Biochemist: A lone cysteine sits in the site we're considering on an Actinomycetes endopeptidase.

The target sequence is: MESSGPAVLELQQRLSGLGYWLGEIDGHYGQLTRQAVMAFQKAEGLDRDGVAGPKTREQIPTATRPTPRSAEDDHIEVDLERQLLLVVRDGEVQWAFNTSTGNDEAYDRPSGGTGVARTPRGEYEIERQINGVREAELGTLYRPKYFHGGIAVHGSGSIPSEPASHGCVRVTNAAMDLLWASDVAPVGTGVIVY

The 80-residue minibinder starts as: DIRNLTPEQRELLRQFYEFYAYIREQAKTNPRLAQVYKLLQRAVEEMSPRELVTLYELVRDITDPDELLNAVLDAFEDGV

The two are predicted to dock like this:
Amino acid sequence: MESSGPAVLELQQRLSGLGYWLGEIDGHYGQLTRQAVMAFQKAEGLDRDGVAGPKTREQIPTATRPTPRSAEDDHIEVDLERQLLLVVRDGEVQWAFNTSTGNDEAYDRPSGGTGVARTPRGEYEIERQINGVREAELGTLYRPKYFHGGIAVHGSGSIPSEPASHGCVRVTNAAMDLLWASDVAPVGTGVIVY
Amino acid sequence: DIRNLTPEQRELLRQFYEFYAYIREQAKTNPRLAQVYKLLQRAVEEMSPRELVTLYELVRDITDPDELLNAVLDAFEDGV
């Protein structure tokens, strides 16, 4: 597939219509389109390379919008196995995002001691948020929304297909800007990690 | 936010601030508790009353300074 043109435009329209957020539908295969393709591949059980190859393109016509774990209220879901973040509104997934969460591995703290990179399963809510860049010992968080101690949904420059954080739920900075601007995740919003 | 706490949670919040004041005094002479105090300062500045109650419940019975530091780090450290 070329890096821009009508085929990319159609891909973006189809993925966006299934809920995979990719920013502007502009016919250019950029980083946000790559992220949406990766999220689609994760949801459909395909190879997670972020490339709209033949298998990915063949799957799109038969795919449906992701099904939420719960339809009872508006909330956020974090699917640890598939590495997806889902925004649920009115009983449906409004948006699906590629994410990278904790990898369950031990790490050494710069200050001494060790931690475990766990994103804990459970039912939480957004308790606090910081509208800015937070510099922390283990790295940088973009506009974090915290739901369990130091564990937040936040923007990051690194959102690989596999779990790679120290426990936080990473999305792109652009995705985080959307969450803030659309006000779908204010303090009090439920977060279900499964 | 304090309005959304139960009477029990409000008492735990009061106990947290007593604990916070105690750690502040101990931090003057104990380097490990000085590290705990810095983390608690950030918690007071950034966490809601409900979050502070949760933090206190997790750490209230820990008397060993090294164990306390690890527990506060586990509860509060940004998981980037």

Would Ser48→Thr hurt how this binder sticks?

Structural biologist: No, it should help. All structures and outcomes here are computed predictions, not measurements. The starting binder can't be placed reliably, whereas this mutant can, with its loop residue Thr48 grazing target Glu127. So light a contact doesn't explain the gain. The mutant becomes the parent, our best design so far.

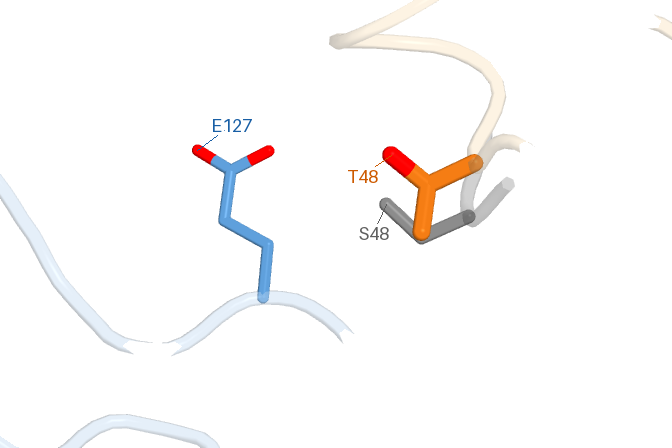
Ser48→Thr near target Glu127, with the old side chain gray, the new one orange and target residues blue. Only one of the repeated predictions is pictured each time, with dashes for its possible hydrogen bonds; the text counts only contacts that most of the models share.

Biochemist: Does the Glu77→Tyr mutant bind less well than the parent?

Structural biologist: Yes, less well, as modelled. In the binder's tail, Glu77 forms a salt bridge with target Arg109, hydrogen-bonds to Tyr107 and rests against Leu138. Tyrosine lacks the charge for that bridge, and the binder's placement becomes uncertain.

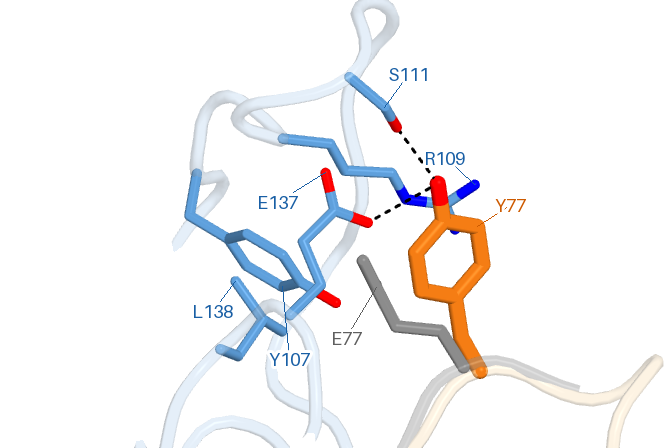
Glu77→Tyr with target Tyr107, Arg109 and Leu138.

Biochemist: Is Glu77→Ile better, worse or equivalent?

Structural biologist: A worse binder, by prediction, with no dependable binding mode. Isoleucine might suit target Leu138, but can't reproduce either polar interaction.

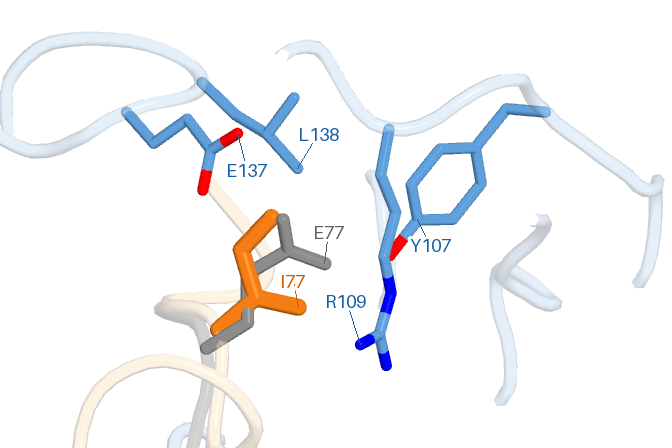
Glu77→Ile with target Tyr107, Arg109 and Leu138.

Biochemist: What's the verdict on Gly79→Phe?

Structural biologist: Unfavourable, with weaker binding expected. Gly79, also in the tail, makes backbone-to-backbone hydrogen bonds with target Gly150, His166, Gly167 and that cysteine, Cys168. Such a close approach probably leaves no room for a ring, and the mutant finds no convincing fit.

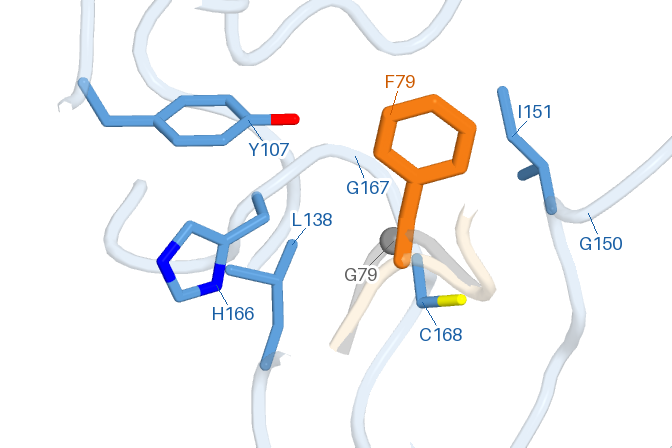
Gly79→Phe with target Gly150, His166, Gly167 and Cys168.

Biochemist: True or false: Glu46→Arg weakens binding.

Structural biologist: True, it's predicted to. Glu46, on the binder's second helix, forms a salt bridge with target Arg134. Reversing the charge presumably turns attraction into repulsion, though the mutant's position is unresolved.

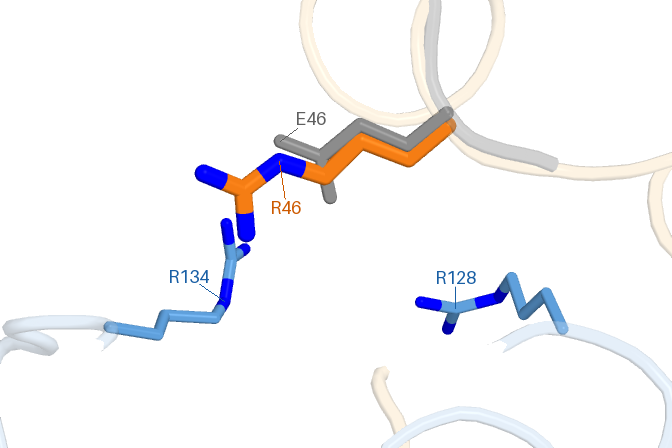
Glu46→Arg laid onto the parent's pose, with target Arg128 and Arg134.

Biochemist: Does Gly79→Asn hold on as well as the parent?

Structural biologist: No, it's expected to hold less well, and glycine's backbone bonds give way to an uncertain arrangement. Since a modest polar side chain fares poorly too, I infer that this spot needs glycine's tiny size or backbone freedom.

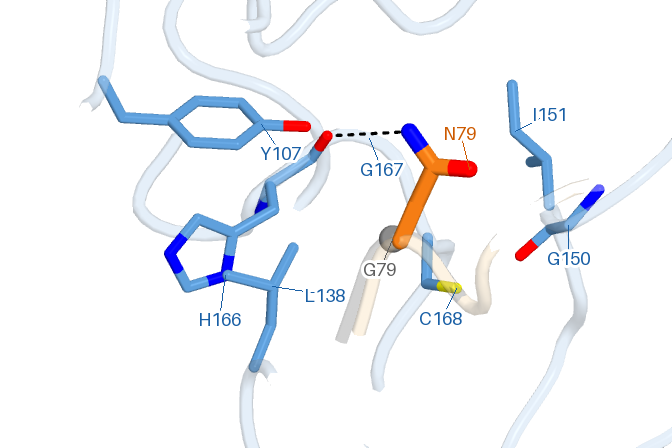
Gly79→Asn with target Gly150, His166, Gly167 and Cys168.

Biochemist: Would Asp78→Asn hurt?

Structural biologist: Yes, it's predicted to hurt. The tail's Asp78 nestles against target Ala136 and Leu141, pairing with Arg134 and hydrogen-bonding to Tyr146. Asparagine has nearly the same shape, yet the mutant has no reliable placement, which suggests the charge matters.

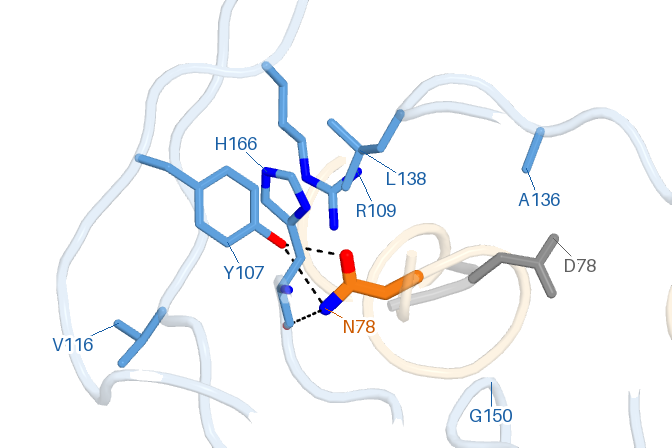
Asp78→Asn with target Tyr107, Arg109, Ala136 and Leu138.

Biochemist: Does Asp78→Trp bind less well than the parent?

Structural biologist: Yes, far less well in the prediction, with no trustworthy geometry. Tryptophan gives up the bridge to target Arg134 and is probably too bulky for aspartate's niche.

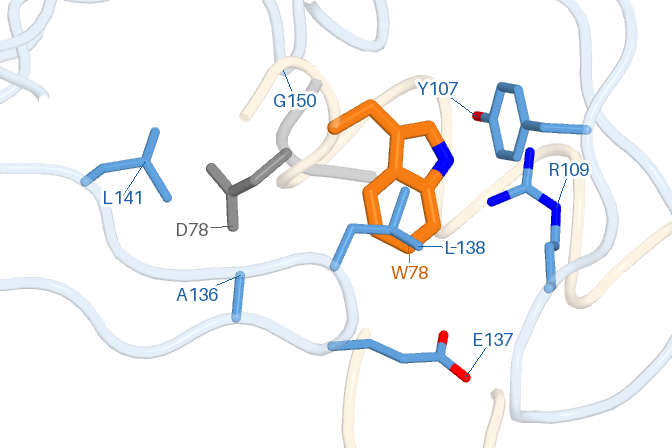
Asp78→Trp with target Ala136, Leu138 and Leu141.

Biochemist: And Asp78→Leu: better, worse or equivalent?

Structural biologist: Far worse, as computed, and again hard to place. Leucine can offer neither a charge to target Arg134 nor a hydrogen bond to Tyr146. Asparagine can still hydrogen-bond, which may be why it costs less.

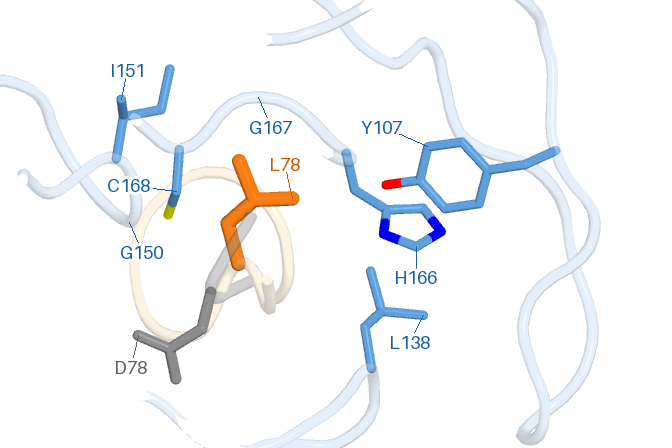
Asp78→Leu with target Tyr107, Leu138, Gly150 and His166.

Biochemist: What's the verdict on Phe76→Val?

Structural biologist: Very favourable: predicted binding improves greatly. Phe76, on the binder's fourth helix, only brushes target Arg128, Arg134 and Gly150. Valine keeps just the light touch on Gly150, while neighbouring binder residue Ala75 gains a backbone hydrogen bond to that glycine. Removing the ring may let the helix settle closer. This is the new parent.

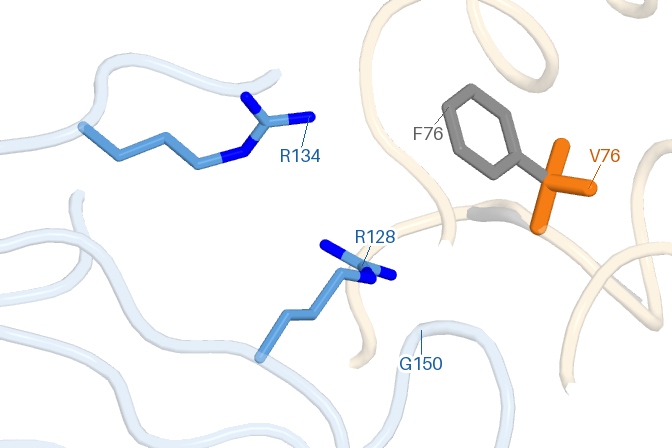
Phe76→Val with target Arg128, Arg134 and Gly150.

Biochemist: True or false: Leu73→Glu weakens binding.

Structural biologist: False; modelled binding barely shifts. Leu73, on the same helix, lies against target Arg109. Glutamate keeps that contact, adds a salt bridge there and hydrogen-bonds to target Ser111. But binder Glu77 loses its contacts with target Tyr107 and Leu138, so gains and losses seem to cancel. The parent keeps leucine.

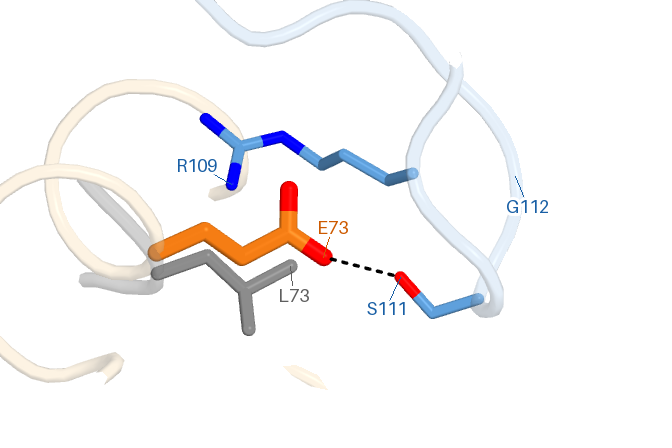
Leu73→Glu with target Arg109, Ser111 and Gly112.

Biochemist: Does Glu77→Val hold on as well as the parent?

Structural biologist: No, its predicted hold is far weaker, with no clear binding mode. Glu77 sits near the like-charged target Glu137, yet tyrosine, isoleucine and valine all do worse. Its bonds to Arg109 and Tyr107 apparently outweigh any repulsion.

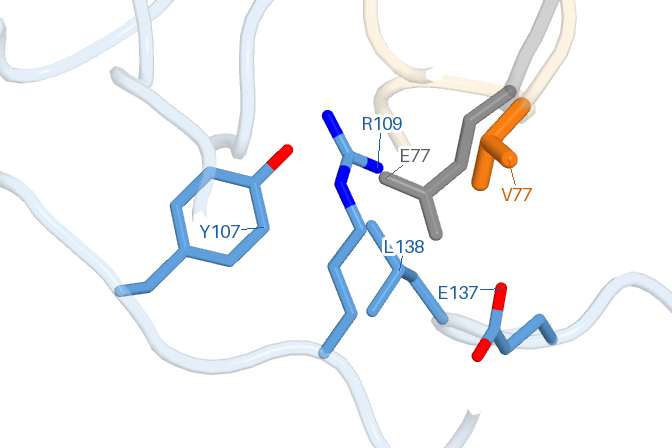
Glu77→Val with target Tyr107, Arg109, Glu137 and Leu138.

Biochemist: Would Leu73→Asp hurt?

Structural biologist: Yes, it's expected to. Aspartate retains leucine's contact with target Arg109 and adds a salt bridge, but lies near the negative target Glu137. Meanwhile binder Glu77 loses its own bridge to Arg109, along with its Tyr107 and Leu138 contacts. Unlike glutamate, the shorter acid seems to take the arginine away from Glu77.

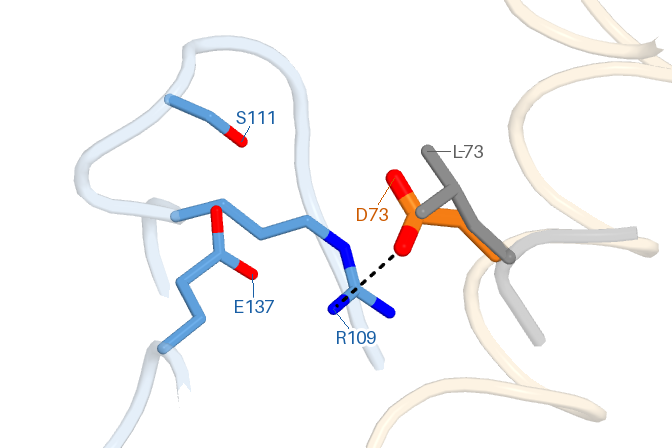
Leu73→Asp with target Arg109, Ser111 and Glu137.

Biochemist: Does Ala75→Tyr bind less well than the parent?

Structural biologist: No, it's predicted to bind far better. Alanine offers only its backbone bond to target Gly150. Tyrosine preserves that, lies against target His148 and Gly149, and hydrogen-bonds to the Gly149 backbone. Glycine leaves its backbone exposed, which plausibly suits a flat ring with a polar tip. The change is carried forward.

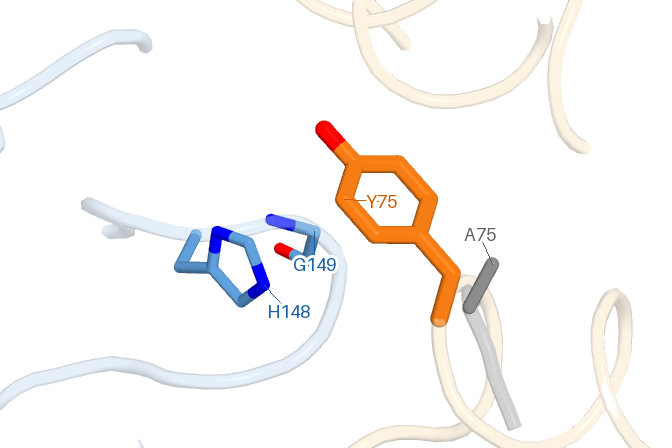
Ala75→Tyr with target His148 and Gly149.

Biochemist: Is Glu51→Tyr better, worse or equivalent?

Structural biologist: A far worse binder, by prediction. Glu51, on the binder's third helix, leans on target Glu127 and Arg128, forming a salt bridge with the arginine. Tyrosine adds packing against target Tyr146, Phe147 and Gly149, and hydrogen bonds to the backbones of Glu127, Tyr146 and Phe147. However, the salt bridge disappears, as does binder Asn70's hydrogen bond to target Arg109. Those losses appear to outweigh the added contacts.

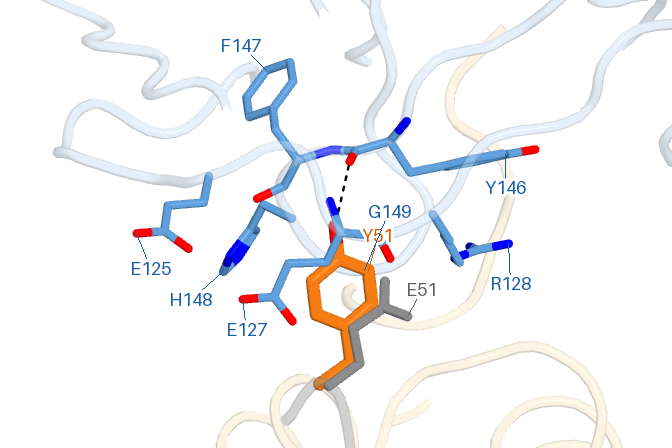
Glu51→Tyr with target Glu127, Arg128, Tyr146, Phe147 and Gly149.

Biochemist: Which design comes out best?

Structural biologist: Ser48→Thr/Ala75→Tyr/Phe76→Val, which has a confidently modelled interface and is predicted to bind far better than the start.

Its sequence is: DIRNLTPEQRELLRQFYEFYAYIREQAKTNPRLAQVYKLLQRAVEEMTPRELVTLYELVRDITDPDELLNAVLDYVEDGV

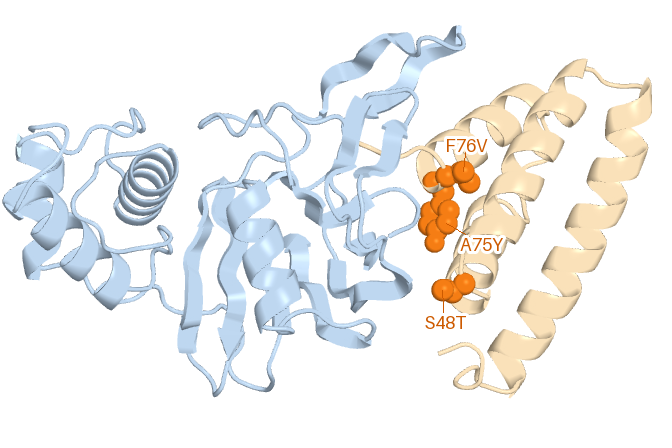
The whole final complex, with the target pale blue, the binder pale orange and side chains that differ from the start as orange spheres.

Biochemist: So what does this target want from a binder?

Structural biologist: The predictions favour acids facing its arginines: binder Glu46 and Asp78 at target Arg134, Glu51 at Arg128, and Glu77 at Arg109. They also favour glycine at binder position 79, bonding backbone to backbone around target Cys168. Binder Arg50, Asp74 and Val80 make further contacts, though no mutant tests them.

On the binder's fourth helix, they prefer valine to phenylalanine at 76, and tyrosine at 75 to cover target His148 and Gly149. At 48 they prefer threonine, which hydrogen-bonds to target Glu127 in the final design. They argue against neutralising or reversing those acids, even for extra packing, and against adding a side chain at 79. An extra acid at 73 disturbs Glu77 and at best breaks even.